# Reading a nanobody interface, one substitution at a time

Our target is a SnoaL-like domain-containing protein from Hyphomicrobiales, or possibly one domain of that protein.

Target sequence: MAFDPAKQIELFHAAINALDFPAIEAYFAEDATYVSNGVGSLAGRAEIMAAFRRYFDDYPDQTAENSLVETLTPLSGRSVWSVRATHSKTGKPLIREGEETITFNAEGRVTRVEVTDYQEF

The site combines strands, loops and a helical stretch, with aromatic side chains lying among charged ones. Our binder is a nanobody.

Starting sequence: EVKLVESGGGLVQPGGSLRLSCAASGSNFRNFDMGWYRQTPGKQRDLVADIDRNGVTYYGDSVKGRFTISRDNTKNTVYLQMNSLKPEDTAVYYCYGEAGFLFAYWGQGTQVTVSS

Folding the sequences together gives this model.
Amino acid sequence: MAFDPAKQIELFHAAINALDFPAIEAYFAEDATYVSNGVGSLAGRAEIMAAFRRYFDDYPDQTAENSLVETLTPLSGRSVWSVRATHSKTGKPLIREGEETITFNAEGRVTRVEVTDYQEF
Amino acid sequence: EVKLVESGGGLVQPGGSLRLSCAASGSNFRNFDMGWYRQTPGKQRDLVADIDRNGVTYYGDSVKGRFTISRDNTKNTVYLQMNSLKPEDTAVYYCYGEAGFLFAYWGQGTQVTVSS
Repeated sequence: MAFDPAKQIELFHAAINALDFPAIEAYFAEDATYVSNGVGSLAGRAEIMAAFRRYFDDYPDQTAENSLVETLTPLSGRSVWSVRATHSKTGKPLIREGEETITFNAEGRVTRVEVTDYQEF
Repeated sequence: EVKLVESGGGLVQPGGSLRLSCAASGSNFRNFDMGWYRQTPGKQRDLVADIDRNGVTYYGDSVKGRFTISRDNTKNTVYLQMNSLKPEDTAVYYCYGEAGFLFAYWGQGTQVTVSS
């Protein structure tokens, strides 16, 4: 079968929902970038994975749902998602919605994630 | 990008007070949850106090009642008023800010030393 960006995004998100850090790390190219529009960016797989580990230490109960996952090009796709979590130390609720574009290289690894969070508090 | 710069640390006697400040550069400060961690050598950073973008606060048990966190969104600054300081409060105090998935920013740290 040809490379299917939408299916790969679904699998990537499933790995995240399972907190399967080895699987998550394996998705990223070494020089991948992660961009959150209006917030900042992370450069490189090591920095991205450190951020994932820090975040899920604080929000280990996070659940995410996709309302849309679609292929944009042979090597890119887009998702629309919602997230719920509770901060493990403070008990404060977290609710976010947004969209994400993921770009892959020819080997099928993520080279860029671009996120827009629709609801900033 | 957000950069965080702490100030106000120093040497103080037990029972004394200090006020830490953390200035943030960036126009999106209002969207950040902000706070303070502290670290002693050989230990993990411990959460001291947190204030979210809506002003809701949290305090670690060891500082509750003695420390007060506040924020001034017009000055892009978060403050930690530390009263009734004890020798066990001696640590490097780090400002942090968090916004969106995966994004956290840390200051350089400021030393607080409580000794007679």

Numbering runs sequentially along each chain, without an antibody scheme. Every structure here is computed, and every effect on binding is a judgment from those models, never a measurement.

At the outset, the binder's CDR3 lays F101, L102 and F103 against the target's helix and strands, while CDR2 meets the loop region around target K92. Each mutant is made from the best design so far and compared with it.

## The CDR3 loop

We begin with E98Y, which is predicted to bind more weakly than the starting design. The binder's glutamate sits near a like charge, target D58. Tyrosine removes that pairing and rests against target Y55 and Y59. It looks like a good trade, so these contacts don't explain the loss. We keep E98.

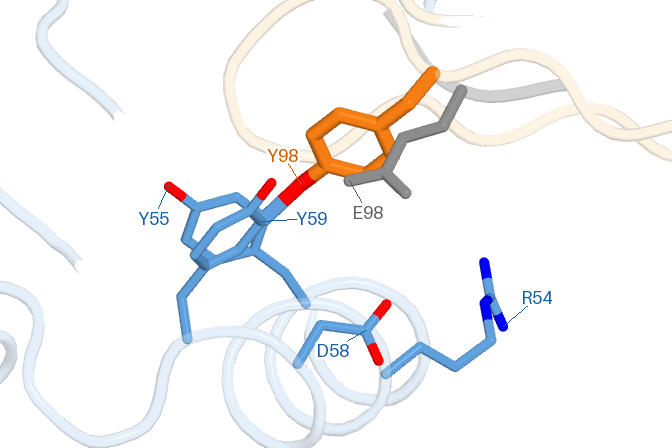
E98Y beside target R54, Y55, D58 and Y59, with the old side chain gray, the new one orange and the target's residues blue. These views use one predicted model apiece and draw its polar contacts as dashes; only those that persist from model to model count as bonds in the text.

The way I read the model, A99H is a non-event for binding. Alanine only grazes target V39, whereas histidine leans on it, and binder R53 picks up target E120. The extra contact brings no evident benefit, so alanine stays.

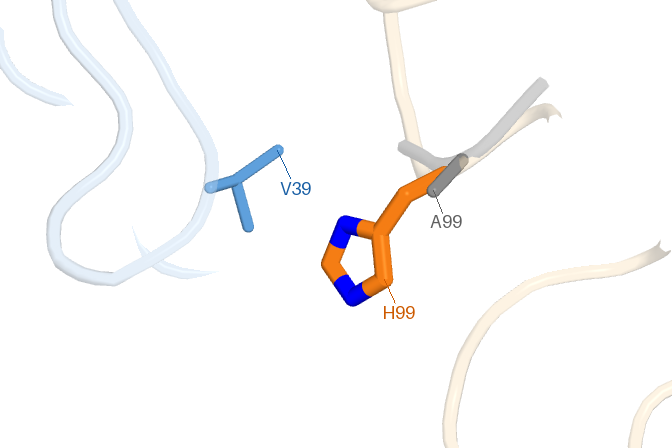
A99H beside target V39.

Predicted affinity after F103W is reduced. The binder's phenylalanine covers target Y34, S36 and the stretch from V39 to L42. Tryptophan keeps these and adds V35, while binder E98 gains a hydrogen bond to target Y59. Perhaps the larger ring fits less comfortably, despite touching more.

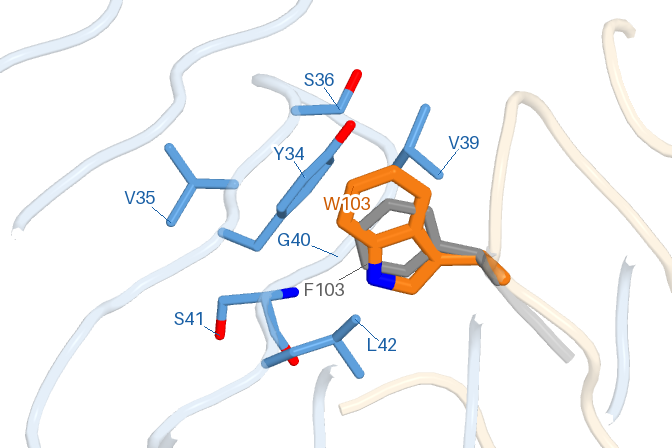
F103W with target Y34 to S36 and V39 to L42.

Under L102T, the interface is expected to become weaker. The binder's leucine nestles among target Y34, L42, A51, F52 and Y55, and with threonine the model finds no reliable placement for the nanobody. A shorter, more polar side chain probably serves this hydrophobic patch poorly.

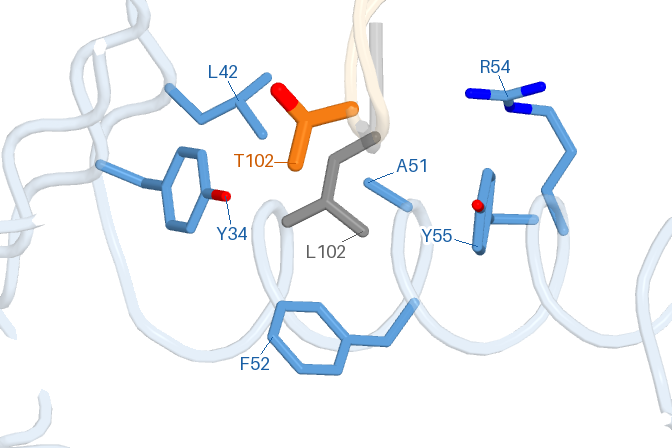
L102T with target Y34, L42, A51, F52, R54 and Y55.

Set against the best design so far, E98D is computed to be about equivalent. The shorter acid leaves the vicinity of target D58 and just brushes Y59, while binder F101 loses target F56. Once again, relieving the like-charge pairing brings no gain, and glutamate stays.

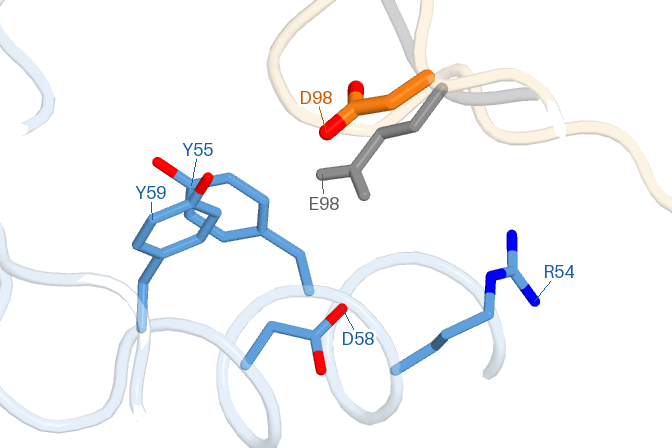
E98D near target R54, Y55, D58 and Y59.

As I see the prediction, A104E makes little difference to binding. Alanine scarcely reaches target R54. Glutamate forms a salt bridge with it, but also approaches target D58, so attraction and repulsion may cancel. We stay with the starting design.

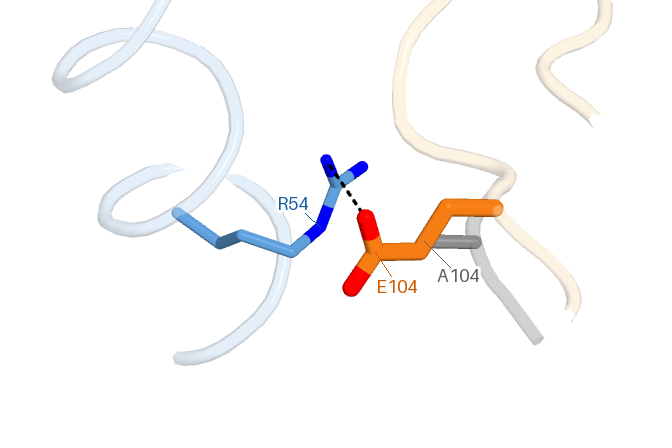
A104E beside target R54.

## Position 103 and the target's strands

After F103L, modelled affinity is essentially unchanged. Leucine retains phenylalanine's contacts with target S36 and V39 to L42, though it gives up Y34. Elsewhere, binder F101 also loses target Y34, and binder G100 gains a backbone hydrogen bond to target R96. An aromatic ring seems dispensable here, but with no gain we keep it.

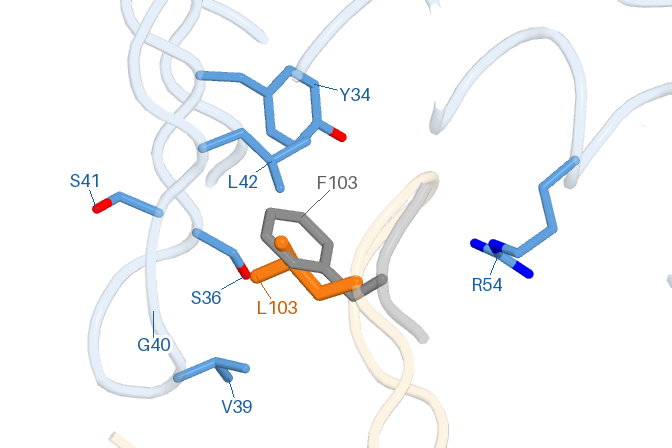
F103L with target Y34, S36, V39 to L42 and R54.

With F103V, the predicted interface weakens. Of the surface that phenylalanine covers, valine reaches only target S36 and G40, and the whole nanobody shifts. Valine is hydrophobic like leucine, but probably too short to span this patch.

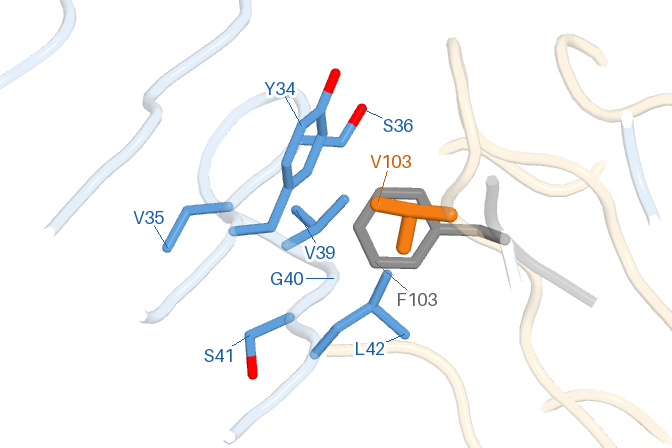
F103V with target Y34 to S36 and V39 to L42.

F103Q, compared with the best design so far, is also predicted to be weaker. Phenylalanine's broad contact with the strands gives way to a complex the model cannot place with any certainty. Glutamine is close to leucine in size, so its polarity is the likely problem. F103 stays.

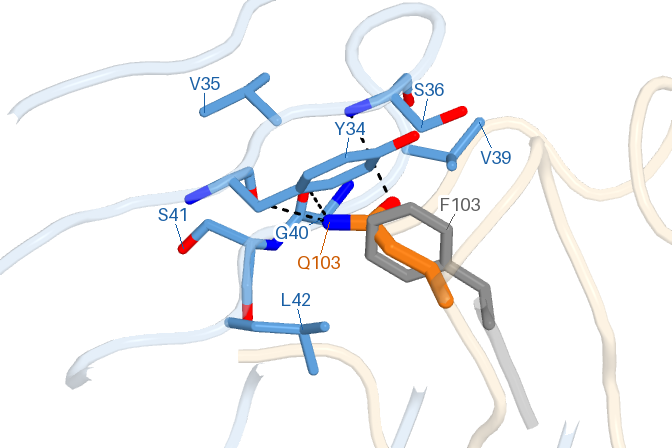
F103Q with target Y34 to S36 and V39 to L42.

## Across the CDR3 contact surface

To my eye, the model makes F101R a large gain for binding. The binder's phenylalanine sits among target Y34, F52, Y55 and F56. Arginine keeps Y55, reaches W81, V83 and L94, and hydrogen-bonds to Q62, with a further backbone hydrogen bond to target R54.

Why might that help? Arginine has a long, partly hydrophobic stem and a polar tip, so it can lie along nonpolar surfaces and still donate hydrogen bonds. That combination plausibly suits this region better than a ring. The mutant becomes the best design so far, and we carry R101 forward.

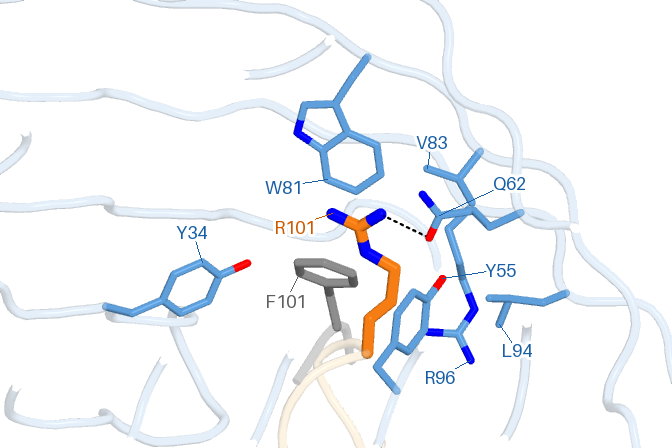
F101R with target Y34, Y55, Q62, W81, V83, L94 and R96.

Expected affinity after A104G is lower. In the R101 design, the binder's alanine rests against target R54, which glycine hardly reaches. Binder L47 also loses target K89, and binder V56 its backbone hydrogen bond to target K92. Removing the methyl group may cost both contact and loop stiffness, so we keep alanine.

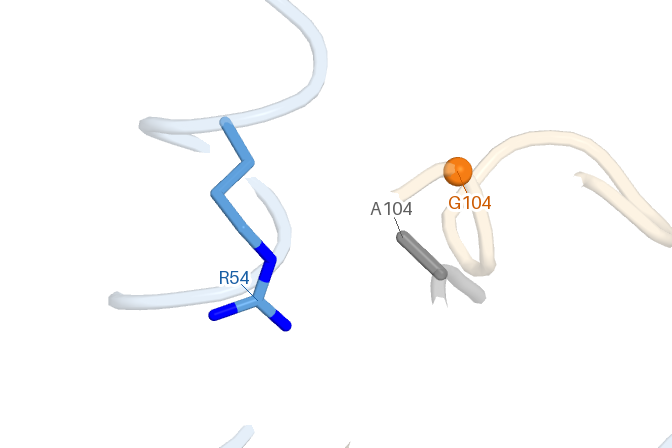
A104G beside target R54.

Under Y105E, the modelled interface becomes weaker. By now the binder's tyrosine only skims target V39 and G40, and glutamate makes no lasting contact. So faint a contact hardly explains the loss, though the ring might support the loop's shape. Tyrosine stays.

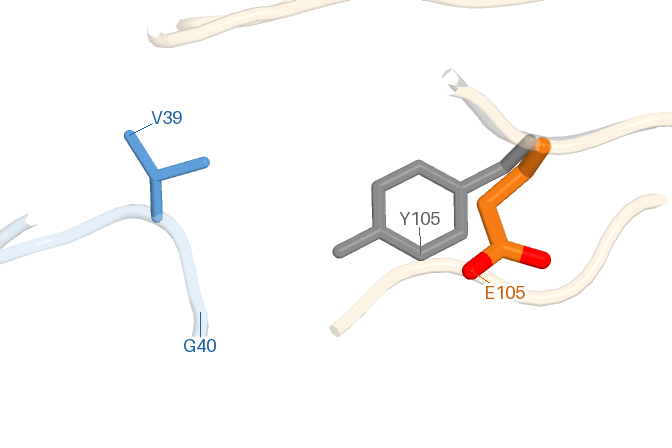
Y105E near target V39 and G40.

Next to the best design so far, L102M is predicted to be far weaker. Leucine still occupies the patch formed by target Y34, L42, A51, F52 and Y55, whereas methionine leaves the binding arrangement uncertain. Taken with threonine, this suggests that leucine's particular size and branched shape matter, beyond being hydrophobic. We keep L102.

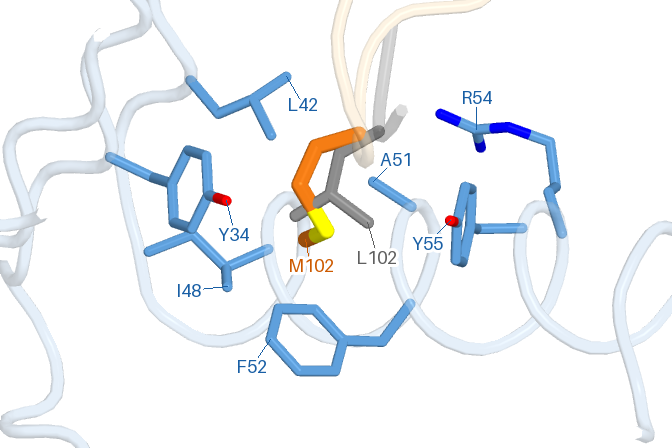
L102M with target Y34, L42, I48, A51, F52, R54 and Y55.

## CDR1 and CDR2

My reading of the prediction is that D33R is a large loss for binding. This CDR1 aspartate forms a salt bridge with target R96. Arginine finds target E120 instead, but sits near the like charge of target K92. Meanwhile, binder R101 loses target W81 and ends up near target R96. Reversing the charge probably puts too much positive charge together, so D33 stays.

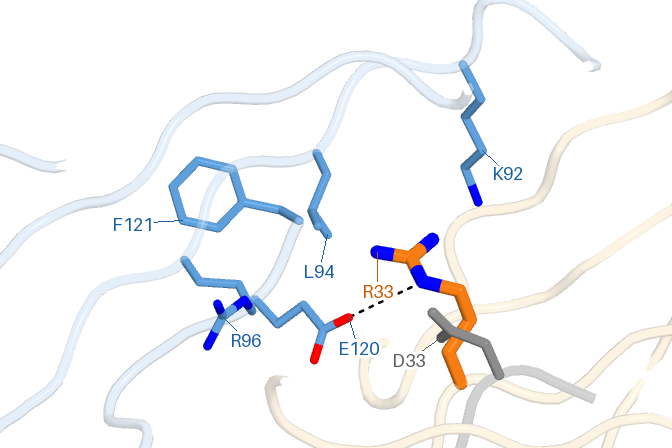
D33R with target K92, L94, R96, E120 and F121.

Computed affinity after I51F is about the same. This CDR2 isoleucine makes only glancing contact with target K92, and phenylalanine has no persistent partner. Other binder contacts around target K89, T90 and K92 rearrange without apparent benefit, and we keep isoleucine.

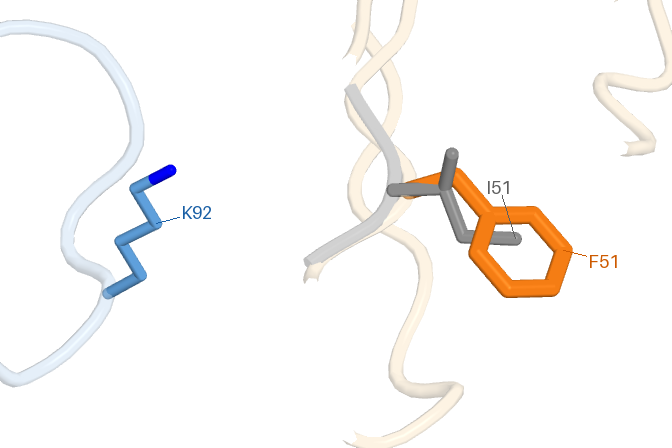
I51F near target K92.

Under F32N, the interface is predicted to become stronger. Neither side chain at this CDR1 position holds a contact with the target, so the effect is presumably indirect. Binder D33 gains a salt bridge with target K92, and binder L47 and D50 meet target T90, while binder V56 loses its backbone hydrogen bond. Similar changes accompany I51F without a gain, so the contacts don't settle the reason. We carry N32 forward.

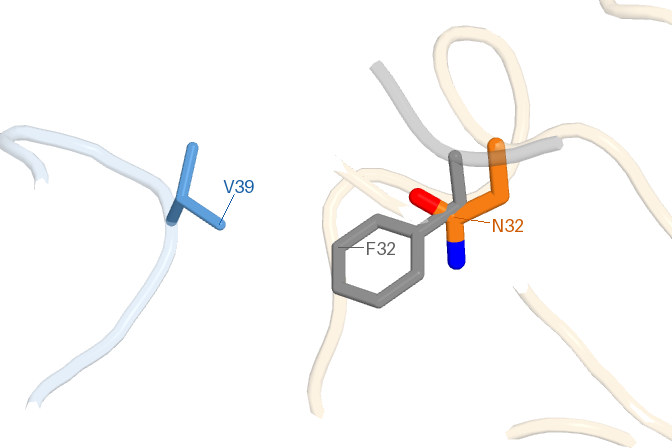
F32N near target V39.

## The interface as a whole

The best design overall combines F101R and F32N. Its interface is confidently modelled, and it is predicted to bind far better than the starting design.

Final sequence: EVKLVESGGGLVQPGGSLRLSCAASGSNFRNNDMGWYRQTPGKQRDLVADIDRNGVTYYGDSVKGRFTISRDNTKNTVYLQMNSLKPEDTAVYYCYGEAGRLFAYWGQGTQVTVSS

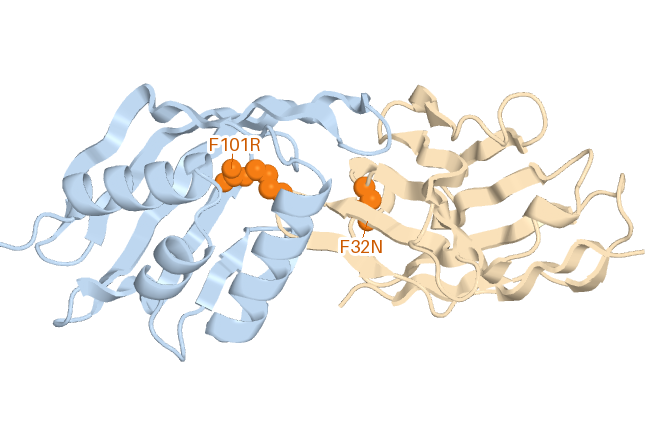
The final complex, with the target pale blue, the binder pale orange and the side chains that differ from the start as orange spheres.

So what does this target want? The predictions favor an interface carried by binder positions 101 to 103. At 101 they favor arginine, lying along target Y55, W81 and V83. At 102 they favor leucine against target Y34, A51, F52 and Y55, with neither threonine nor methionine standing in. At 103 they favor a medium-sized hydrophobic side chain, phenylalanine or leucine, across the target's strands. Larger, smaller or polar replacements there are best avoided.

Around that core, the predictions favor acids at binder 33 and 98. In the final model, D33 pairs with target K92, and E98 with target R54 and K92. They also favor keeping A104 and Y105, and choosing asparagine over phenylalanine at 32. Avoid arginine at 33, tyrosine at 98, glycine at 104 and glutamate at 105. And be wary of judging a substitution by its added contacts alone, because several here touch more of the target with no predicted gain.